The target is a UPF0033 domain-containing protein, or possibly one domain of it.

Target sequence: MKVEVCEVGLGRYKLEILGLPCPYPTLYTIKTLEEIREGEVLEVIFDNQPSTKTIQEAVIKRGHEVLSVERLNEALWRIVIKKTSPRK

Starting nanobody (VHH), numbered sequentially along the chain: QVQLQESGGGLVQAGGSLRLSCAASGSISSFLFMGWYRQAPGKEREFVAAIFSSGTTDYADSVKGRFTISRDNAKNTVYLQMNSLKPEDTAVYYCAVLDDGPSLDFYWGQGTQVTVSS

Here is the predicted structure of the unmutated complex.
Amino acid sequence: MKVEVCEVGLGRYKLEILGLPCPYPTLYTIKTLEEIREGEVLEVIFDNQPSTKTIQEAVIKRGHEVLSVERLNEALWRIVIKKTSPRK
Amino acid sequence: QVQLQESGGGLVQAGGSLRLSCAASGSISSFLFMGWYRQAPGKEREFVAAIFSSGTTDYADSVKGRFTISRDNAKNTVYLQMNSLKPEDTAVYYCAVLDDGPSLDFYWGQGTQVTVSS
């Protein structure tokens, strides 16, 4: 079980969420997005298949931009998100 | 605050069926996720089934084809139909809801015991 955030470049962060069931990957993703600045990029790596849909729905509903969704292997997924300010 | 009330657990013979219900009450007006988890004695809590605000469903591999999740939005209630039950399905079943509020609050129910005898 692992939840870890690190900076991997200027304005680019990596969040790893391993061994936790849905919806914890989504919860940690949203909370991490609140801690970074508009325009910055969050790469989320997780091993929970239902979270591939939940994370996308949650971040889009909150006005963020999903840049990519990839399956890295049989066990891991990656979603890249750009933090944006939600507007009506 | 959101309160979750589970019902429908009990003792059933292998091959039998149960339907679990979870009613959400309180301040919930929308949610991202409603789902079911289970925990057997001495084991970690594991995902069982979920229904998302979009209506999309997902299931753990161990229950696919046997369990069906559904929901009644007018009642803020989620159901888990469990068919072809096996002794290994014995666990405390927990309802969970992720509220789509500004705080993104996550709520667990108290749990309902399901016991499947051989």
């Amino acid at each position: 079980m692992k939840v870890e955030v690190c900076e991997v470049g200027l304005g680019r962060y990596k969040l790893e969420i391993l061994g936790l069931p849905c919806p914890y990957p989504t919860l940690y993703t949203i909370k991490t997005l609140e801690e970074i600045r508009e325009g910055e990029v969050l790469e989320v790596i997780f091993d929970n298949q239902p979270s591939t849909k939940t994370i996308q729905e949650a971040v889009i509903k909150r006005g963020h931009e999903v840049l990519s969704v990839e399956r890295l292997n049989e066990a891991l997924w990656r979603i890249v998100i750009k933090k944006t300010s939600p507007r009506k | 605050q959101v309160q979750l009330q589970e019902s429908g657990g009990g003792l059933v013979q292998a091959g039998g069926s149960l339907r679990l219900s979870c009613a959400a009450s309180g301040s919930i007006s929308s949610f991202l996720f409603m789902g079911w988890y289970r925990q057997a004695p001495g084991k970690e809590r594991e995902f069982v089934a979920a229904i998302f605000s979009s209506g999309t469903t997902d299931y753990a591999d161990s229950v696919k084809g046997r369990f069906t999740i559904s929901r009644d939005n007018a009642k803020n209630t989620v159901y888990l139909q469990m068919n072809s039950l096996k002794p290994e399905d014995t666990a405390v079943y927990y309802c969970a809801v992720l509220d789509d509020g500004p705080s993104l609050d996550f709520y667990w129910g108290q749990g309902t015991q399901v016991t499947v005898s051989s």

Every structure and binding outcome here is a computed prediction, with no affinity measurement behind it.

What happens to binding if we go with F33V? The binder's F33 lies in CDR1, and its partners are unknown because the starting design has no reliable docked position.

Prediction: Binding gets weaker. The variant, with a small branched side chain replacing the ring, is no more clearly placed, so contacts offer no explanation. The starting design remains the current lead.

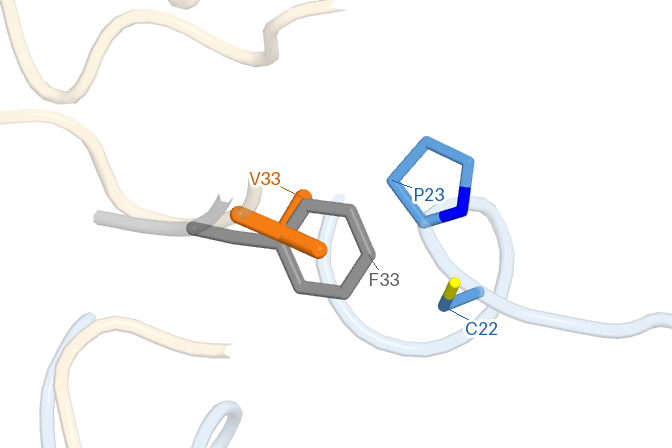
F33V near target C22 and P23, with the old side chain gray, the new one orange and target residues blue. Throughout, dashed lines are the polar contacts of just the one model drawn; the discussion ignores those that don't recur across predictions.

If we make F52R, do we lose affinity? The binder's F52, in CDR2, also has no dependable contacts.

Prediction: Yes, affinity falls, and F52 stays. Arginine brings a flexible, positively charged chain in place of a nonpolar ring, but the docking is too uncertain to show why that matters.

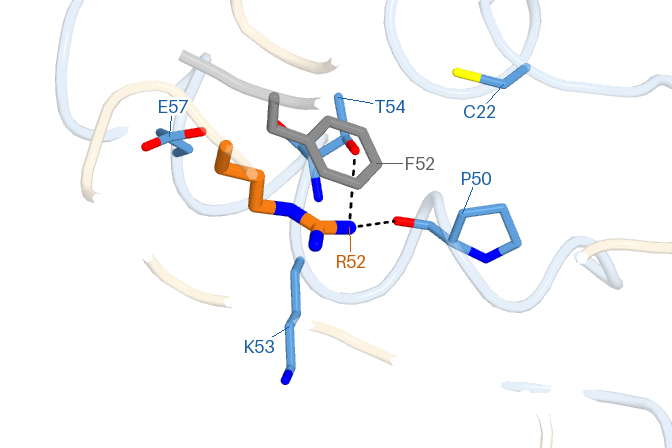
F52R with target C22, P50, K53, T54 and E57.

Would you estimate that F33I/F52R improves, impairs or maintains binding? Both CDR rings are replaced, neither with known partners.

Prediction: It likely impairs binding and is dropped. The complex remains unresolved. F52R was unfavorable alone, so isoleucine's own effect is unknown.

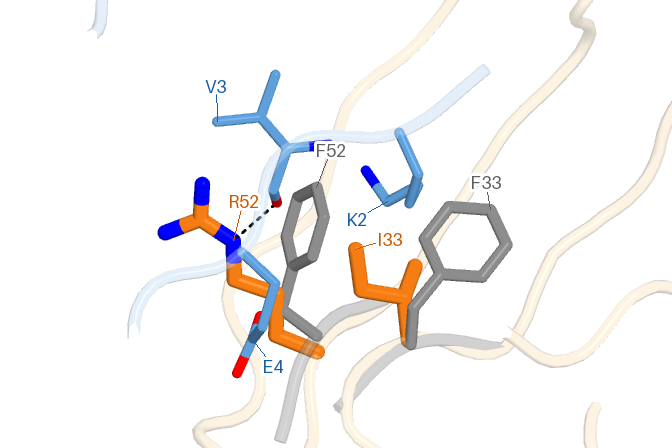
F33I/F52R, with the old binder laid onto the new pose, beside target K2, V3 and E4.

Should F33Y/D58N be considered a gain-of-binding variant? It adds a hydroxyl in CDR1 and removes a negative charge in CDR2, both at positions without established contacts.

Prediction: No, it loses binding and is set aside. No trustworthy interface appears, and the two effects cannot be separated.

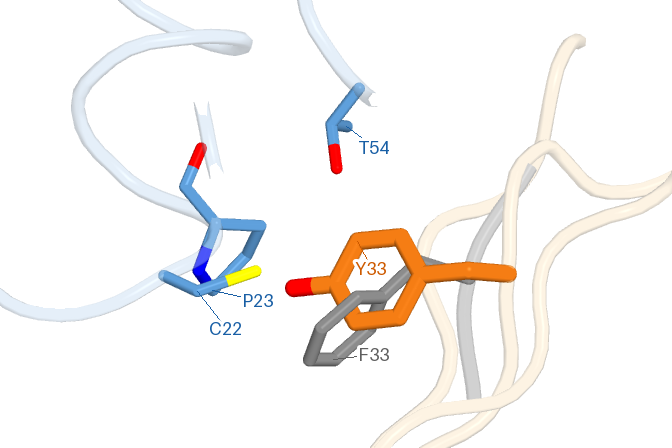
The F33Y replacement with target C22, P23 and T54.

What does F52L/S54G do to binding? We cannot yet say what either CDR2 residue touches.

Prediction: Very little; binding is roughly unchanged. Leucine keeps position 52 nonpolar and glycine may loosen the loop, but the placement stays uncertain. Neither is kept.

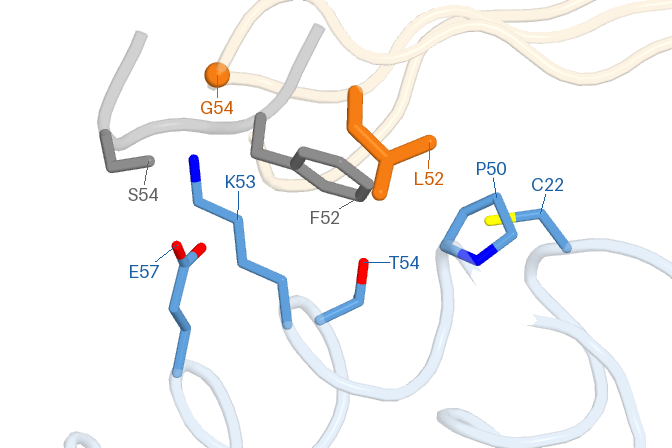
F52L/S54G with target C22, P50, K53, T54 and E57.

Do we lose affinity if we make F52L alone? The starting ring still has no assignable partners.

Prediction: No, affinity is kept, and the current lead stands. Leucine fares better than arginine did, hinting at a preference for nonpolar side chains, though no credible docking backs this up.

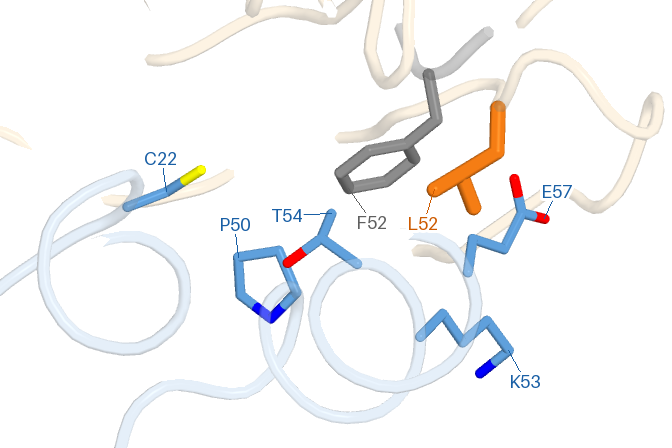
F52L with target C22, P50, K53, T54 and E57.

Is F106E likely to improve, impair or maintain binding? The binder's F106 is a CDR3 ring whose contacts are likewise undefined.

Prediction: It likely improves binding, and becomes the current lead. The binder now takes a definite position, with E106 just grazing the target's Y24. A carboxylate may suit this spot beside a tyrosine hydroxyl, but so faint a contact cannot fully explain the gain.

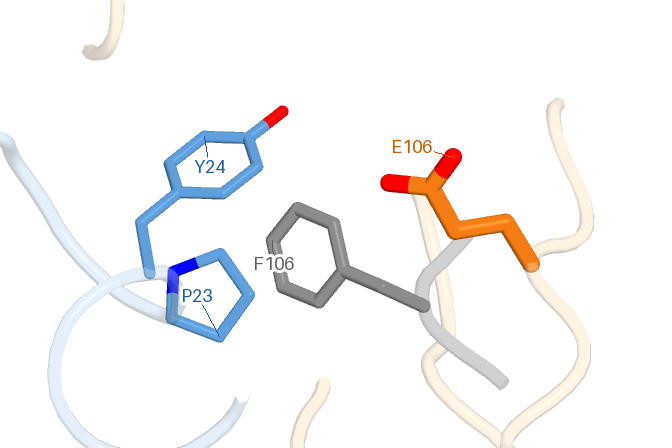
F106E with target P23 and Y24.

Does L98F count as a gain-of-binding variant? In the current lead, L98 of CDR3 only brushes the target's P23 and L27.

Prediction: No, binding is neutral, and L98 stays. F98 rests against target P23, Y24 and L27. Binder L32 also meets I30, while T56 and E106 gain hydrogen bonds to target E57 and Y24, respectively. However, binder F52 leaves P23, T56 stops packing against T54, and D58 loses its hydrogen bond to N48. The gains and losses plausibly cancel.

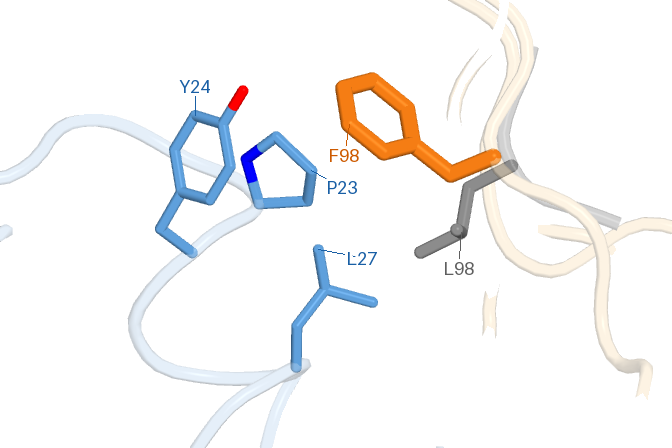
L98F with target P23, Y24 and L27.

What happens to binding with T56S/D58E? In CDR2, T56 lies against the target's P50 and T54. D58 sits against target C22 and P50 and hydrogen-bonds to N48.

Prediction: Binding gets much weaker, and the pair is discarded. The binder no longer docks convincingly. Serine lacks threonine's methyl group and glutamate carries its charge farther out, so either could upset a close fit.

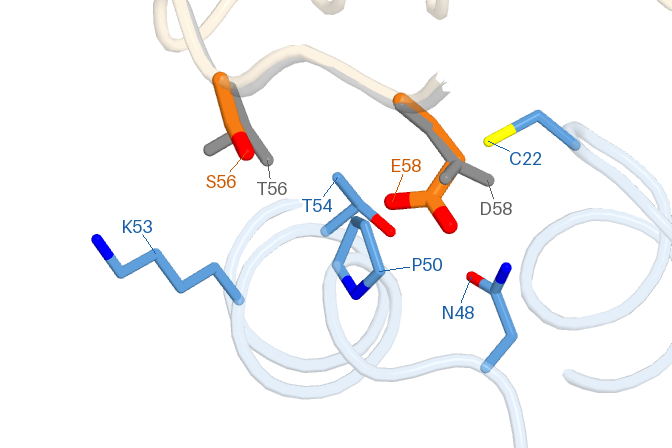
T56S/D58E laid onto the earlier design's pose, with target C22, N48, P50, K53 and T54.

If we make D100W, does affinity drop? D100, in CDR3, leans on the target's K61 and forms salt bridges with K61 and R62.

Prediction: Yes, affinity falls sharply, so D100 stays. The defined binding position is lost. A bulky, neutral indole cannot form salt bridges, and probably suits this positively charged stretch of helix poorly.

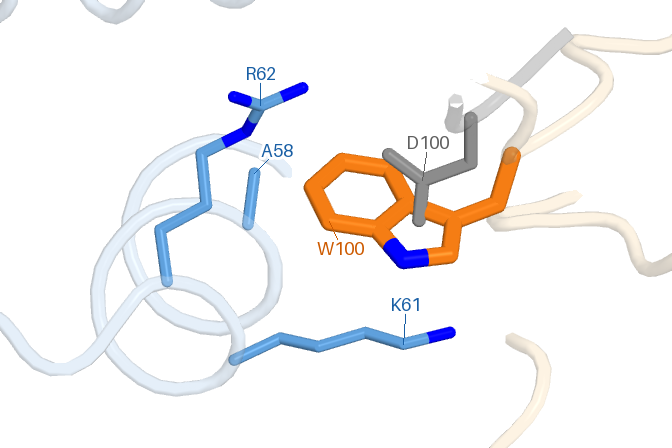
D100W with target A58, K61 and R62.

Would you expect F52Y to improve, impair or maintain binding? The binder's F52 now nestles against target C22, P23 and T54.

Prediction: It likely impairs binding and is not kept. The docking becomes unreliable. The added hydroxyl may be hard to accommodate on this largely nonpolar patch, which fits the earlier tolerance of leucine and the loss with arginine.

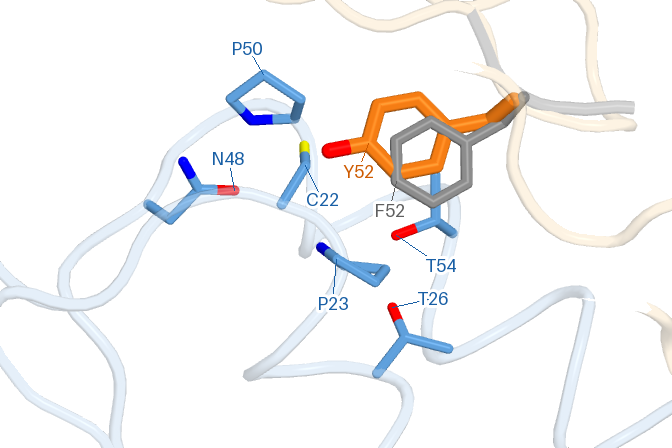
F52Y laid onto the earlier design's pose, with target C22, P23, T26, N48, P50 and T54.

Should F33S be considered a gain-of-binding variant? The binder's F33 presses on the target's loop residues C22 and P23.

Prediction: Yes, it gains binding, and F33S joins F106E in the current lead. S33 touches only P23. Binder F52 now reaches target T26, and E106 hydrogen-bonds to Y24, although framework residues Y37 and F47 lose hold of target C22. Removing the ring may let its neighbors settle more comfortably. Size may not be the whole story, since valine was unfavorable in the starting design.

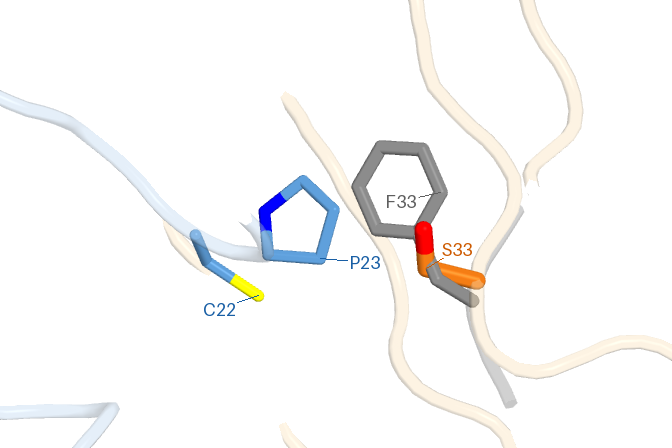
F33S with target C22 and P23.

What happens to binding if we go with D58E alone? The binder's D58 lies against target C22 and P50, hydrogen-bonding to the C22 backbone and to N48.

Prediction: Binding gets far weaker, and D58 is retained. The model can no longer place the binder with confidence. Since the charge is unchanged, the extra methylene probably pushes the carboxylate past its partners. This replacement might also account for the loss with T56S/D58E.

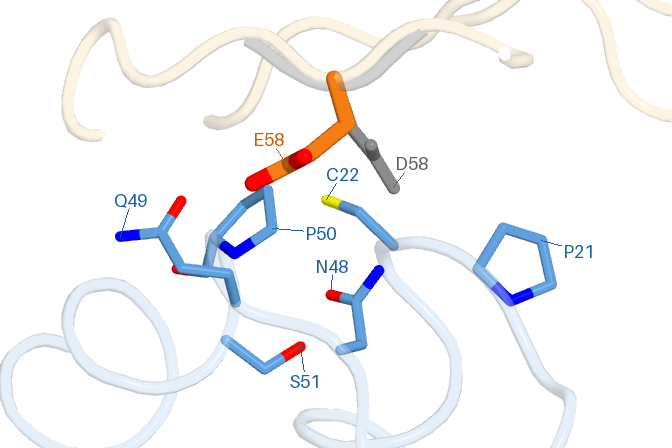
D58E laid onto the earlier design's pose, with target P21, C22, N48, Q49, P50 and S51.

Does making L32I/T57D cost us affinity? L32 in CDR1 skims the target's I30, and T57 in CDR2 only just reaches its P50.

Prediction: Yes, affinity falls steeply, and both are dropped. No dependable complex remains. Such light contacts do not explain the loss. Isoleucine's branching near the backbone or aspartate's charge could disturb a loop, but neither is tested alone.

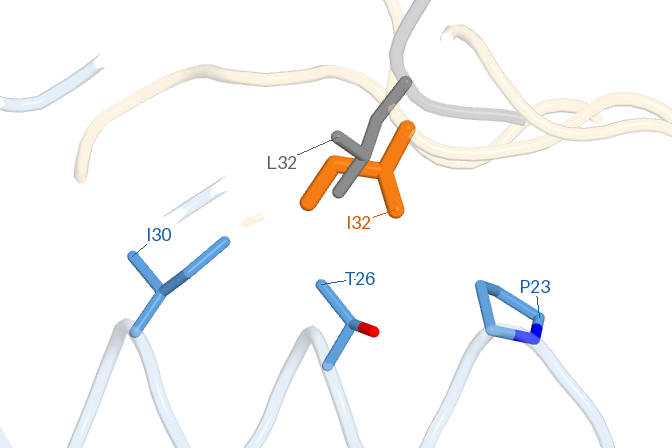
The L32I replacement laid onto the earlier design's pose, with target P23, T26 and I30.

What is your estimate for L98F/L104F: improved, impaired or maintained binding? In CDR3, L98 now rests on the target's P23 and L27, and L104 on its L27, I30 and K31.

Prediction: Binding likely improves greatly, and both replacements enter the current lead. F98 lies against target P23 and Y24, while F104 covers L27, I30 and K31 and extends to E34. Binder Y37 and F47 regain target C22, and T56 meets K53. In exchange, S33 eases off P23, A50 leaves C22, and D58 loses its hydrogen bond to the C22 backbone.

The broader rings probably cover the helix's nonpolar surface more fully. L98F alone was neutral, but that was before F33S, and L104F is never tested alone, so the credit belongs to the pair.

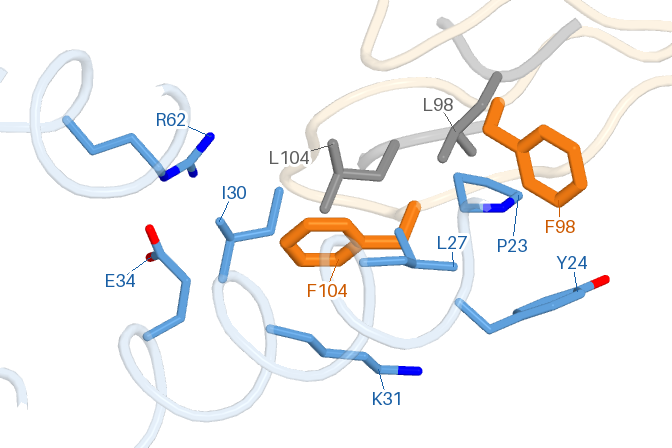
L98F/L104F with target P23, Y24, L27, I30, K31, E34 and R62.

Is S53N a gain-of-binding variant? The binder's S53, in CDR2, makes only glancing contact with the target's K61.

Prediction: No, binding is neutral, so S53 stays. N53 is just as marginal against K61, suggesting that either small polar residue serves at this edge.

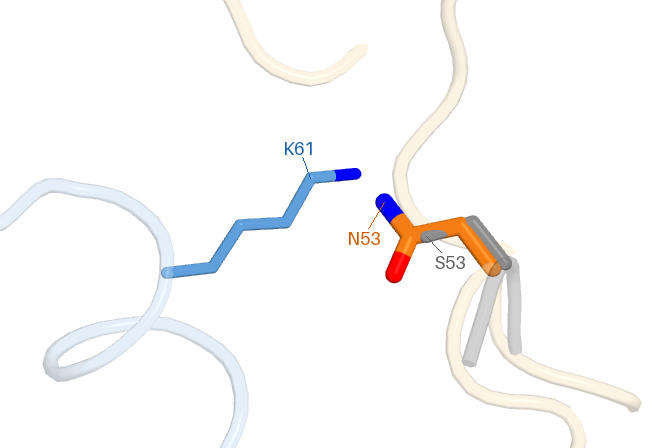
S53N with target K61.

What happens to binding if we go with S33F, restoring the original residue? In the current lead, S33 is only just in touch with the target's P23.

Prediction: Binding gets much weaker, and serine is kept. F33 again presses on target C22 and P23, and binder D100 gains a salt bridge to K61. But T56 leaves target K53, the D100 backbone loses its hydrogen bond to R62, and E106 no longer packs against Y24. The ring seems to gain local contact at the expense of the wider fit, in agreement with the F33S result.

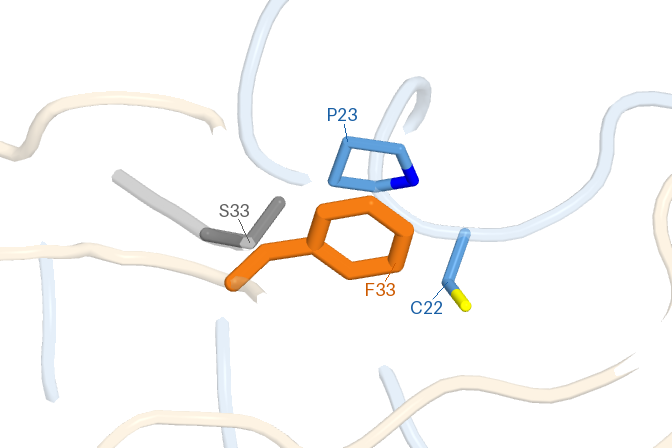
S33F with target C22 and P23.

The best design overall is F33S/L98F/L104F/F106E, which has a confidently modelled interface and is predicted to bind far better than the start.

Final sequence: QVQLQESGGGLVQAGGSLRLSCAASGSISSFLSMGWYRQAPGKEREFVAAIFSSGTTDYADSVKGRFTISRDNAKNTVYLQMNSLKPEDTAVYYCAVFDDGPSFDEYWGQGTQVTVSS

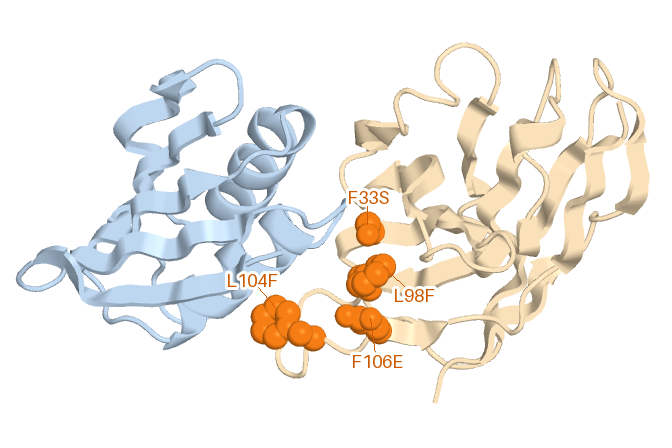
The final complex, with the target pale blue, the binder pale orange and side chains that differ from the start as orange spheres.

The predictions favor a binder that covers the target's P21–P23 loop and the adjoining helix with nonpolar side chains. In CDR3, they favor F98 against target P23 and Y24 together with F104 along L27, I30, K31 and E34. Binder L32 adds packing against target T26, L27 and I30, and F52 spans C22, P23, T26 and T54. The framework helps too, with F47 on target P21 and C22, and Y37 hydrogen-bonded to the C22 backbone.

Around that core, the models favor well-fitted polar residues. Binder E106 packs against and hydrogen-bonds to target Y24. S54 and T56 hydrogen-bond to target E57, with T56 also resting on K53 and T54. A short aspartate at binder position 58 fits against target C22 and P50, and D100 sits by the basic end of a helix, its backbone hydrogen-bonded to R62. Serine is preferred at binder position 33, while position 53 accepts serine or asparagine.

The predictions argue against phenylalanine at binder position 33, arginine or tyrosine at 52, the longer glutamate at 58, tryptophan at 100 and the L32I/T57D pair. They favor added bulk only where it leaves the rest of the interface well seated.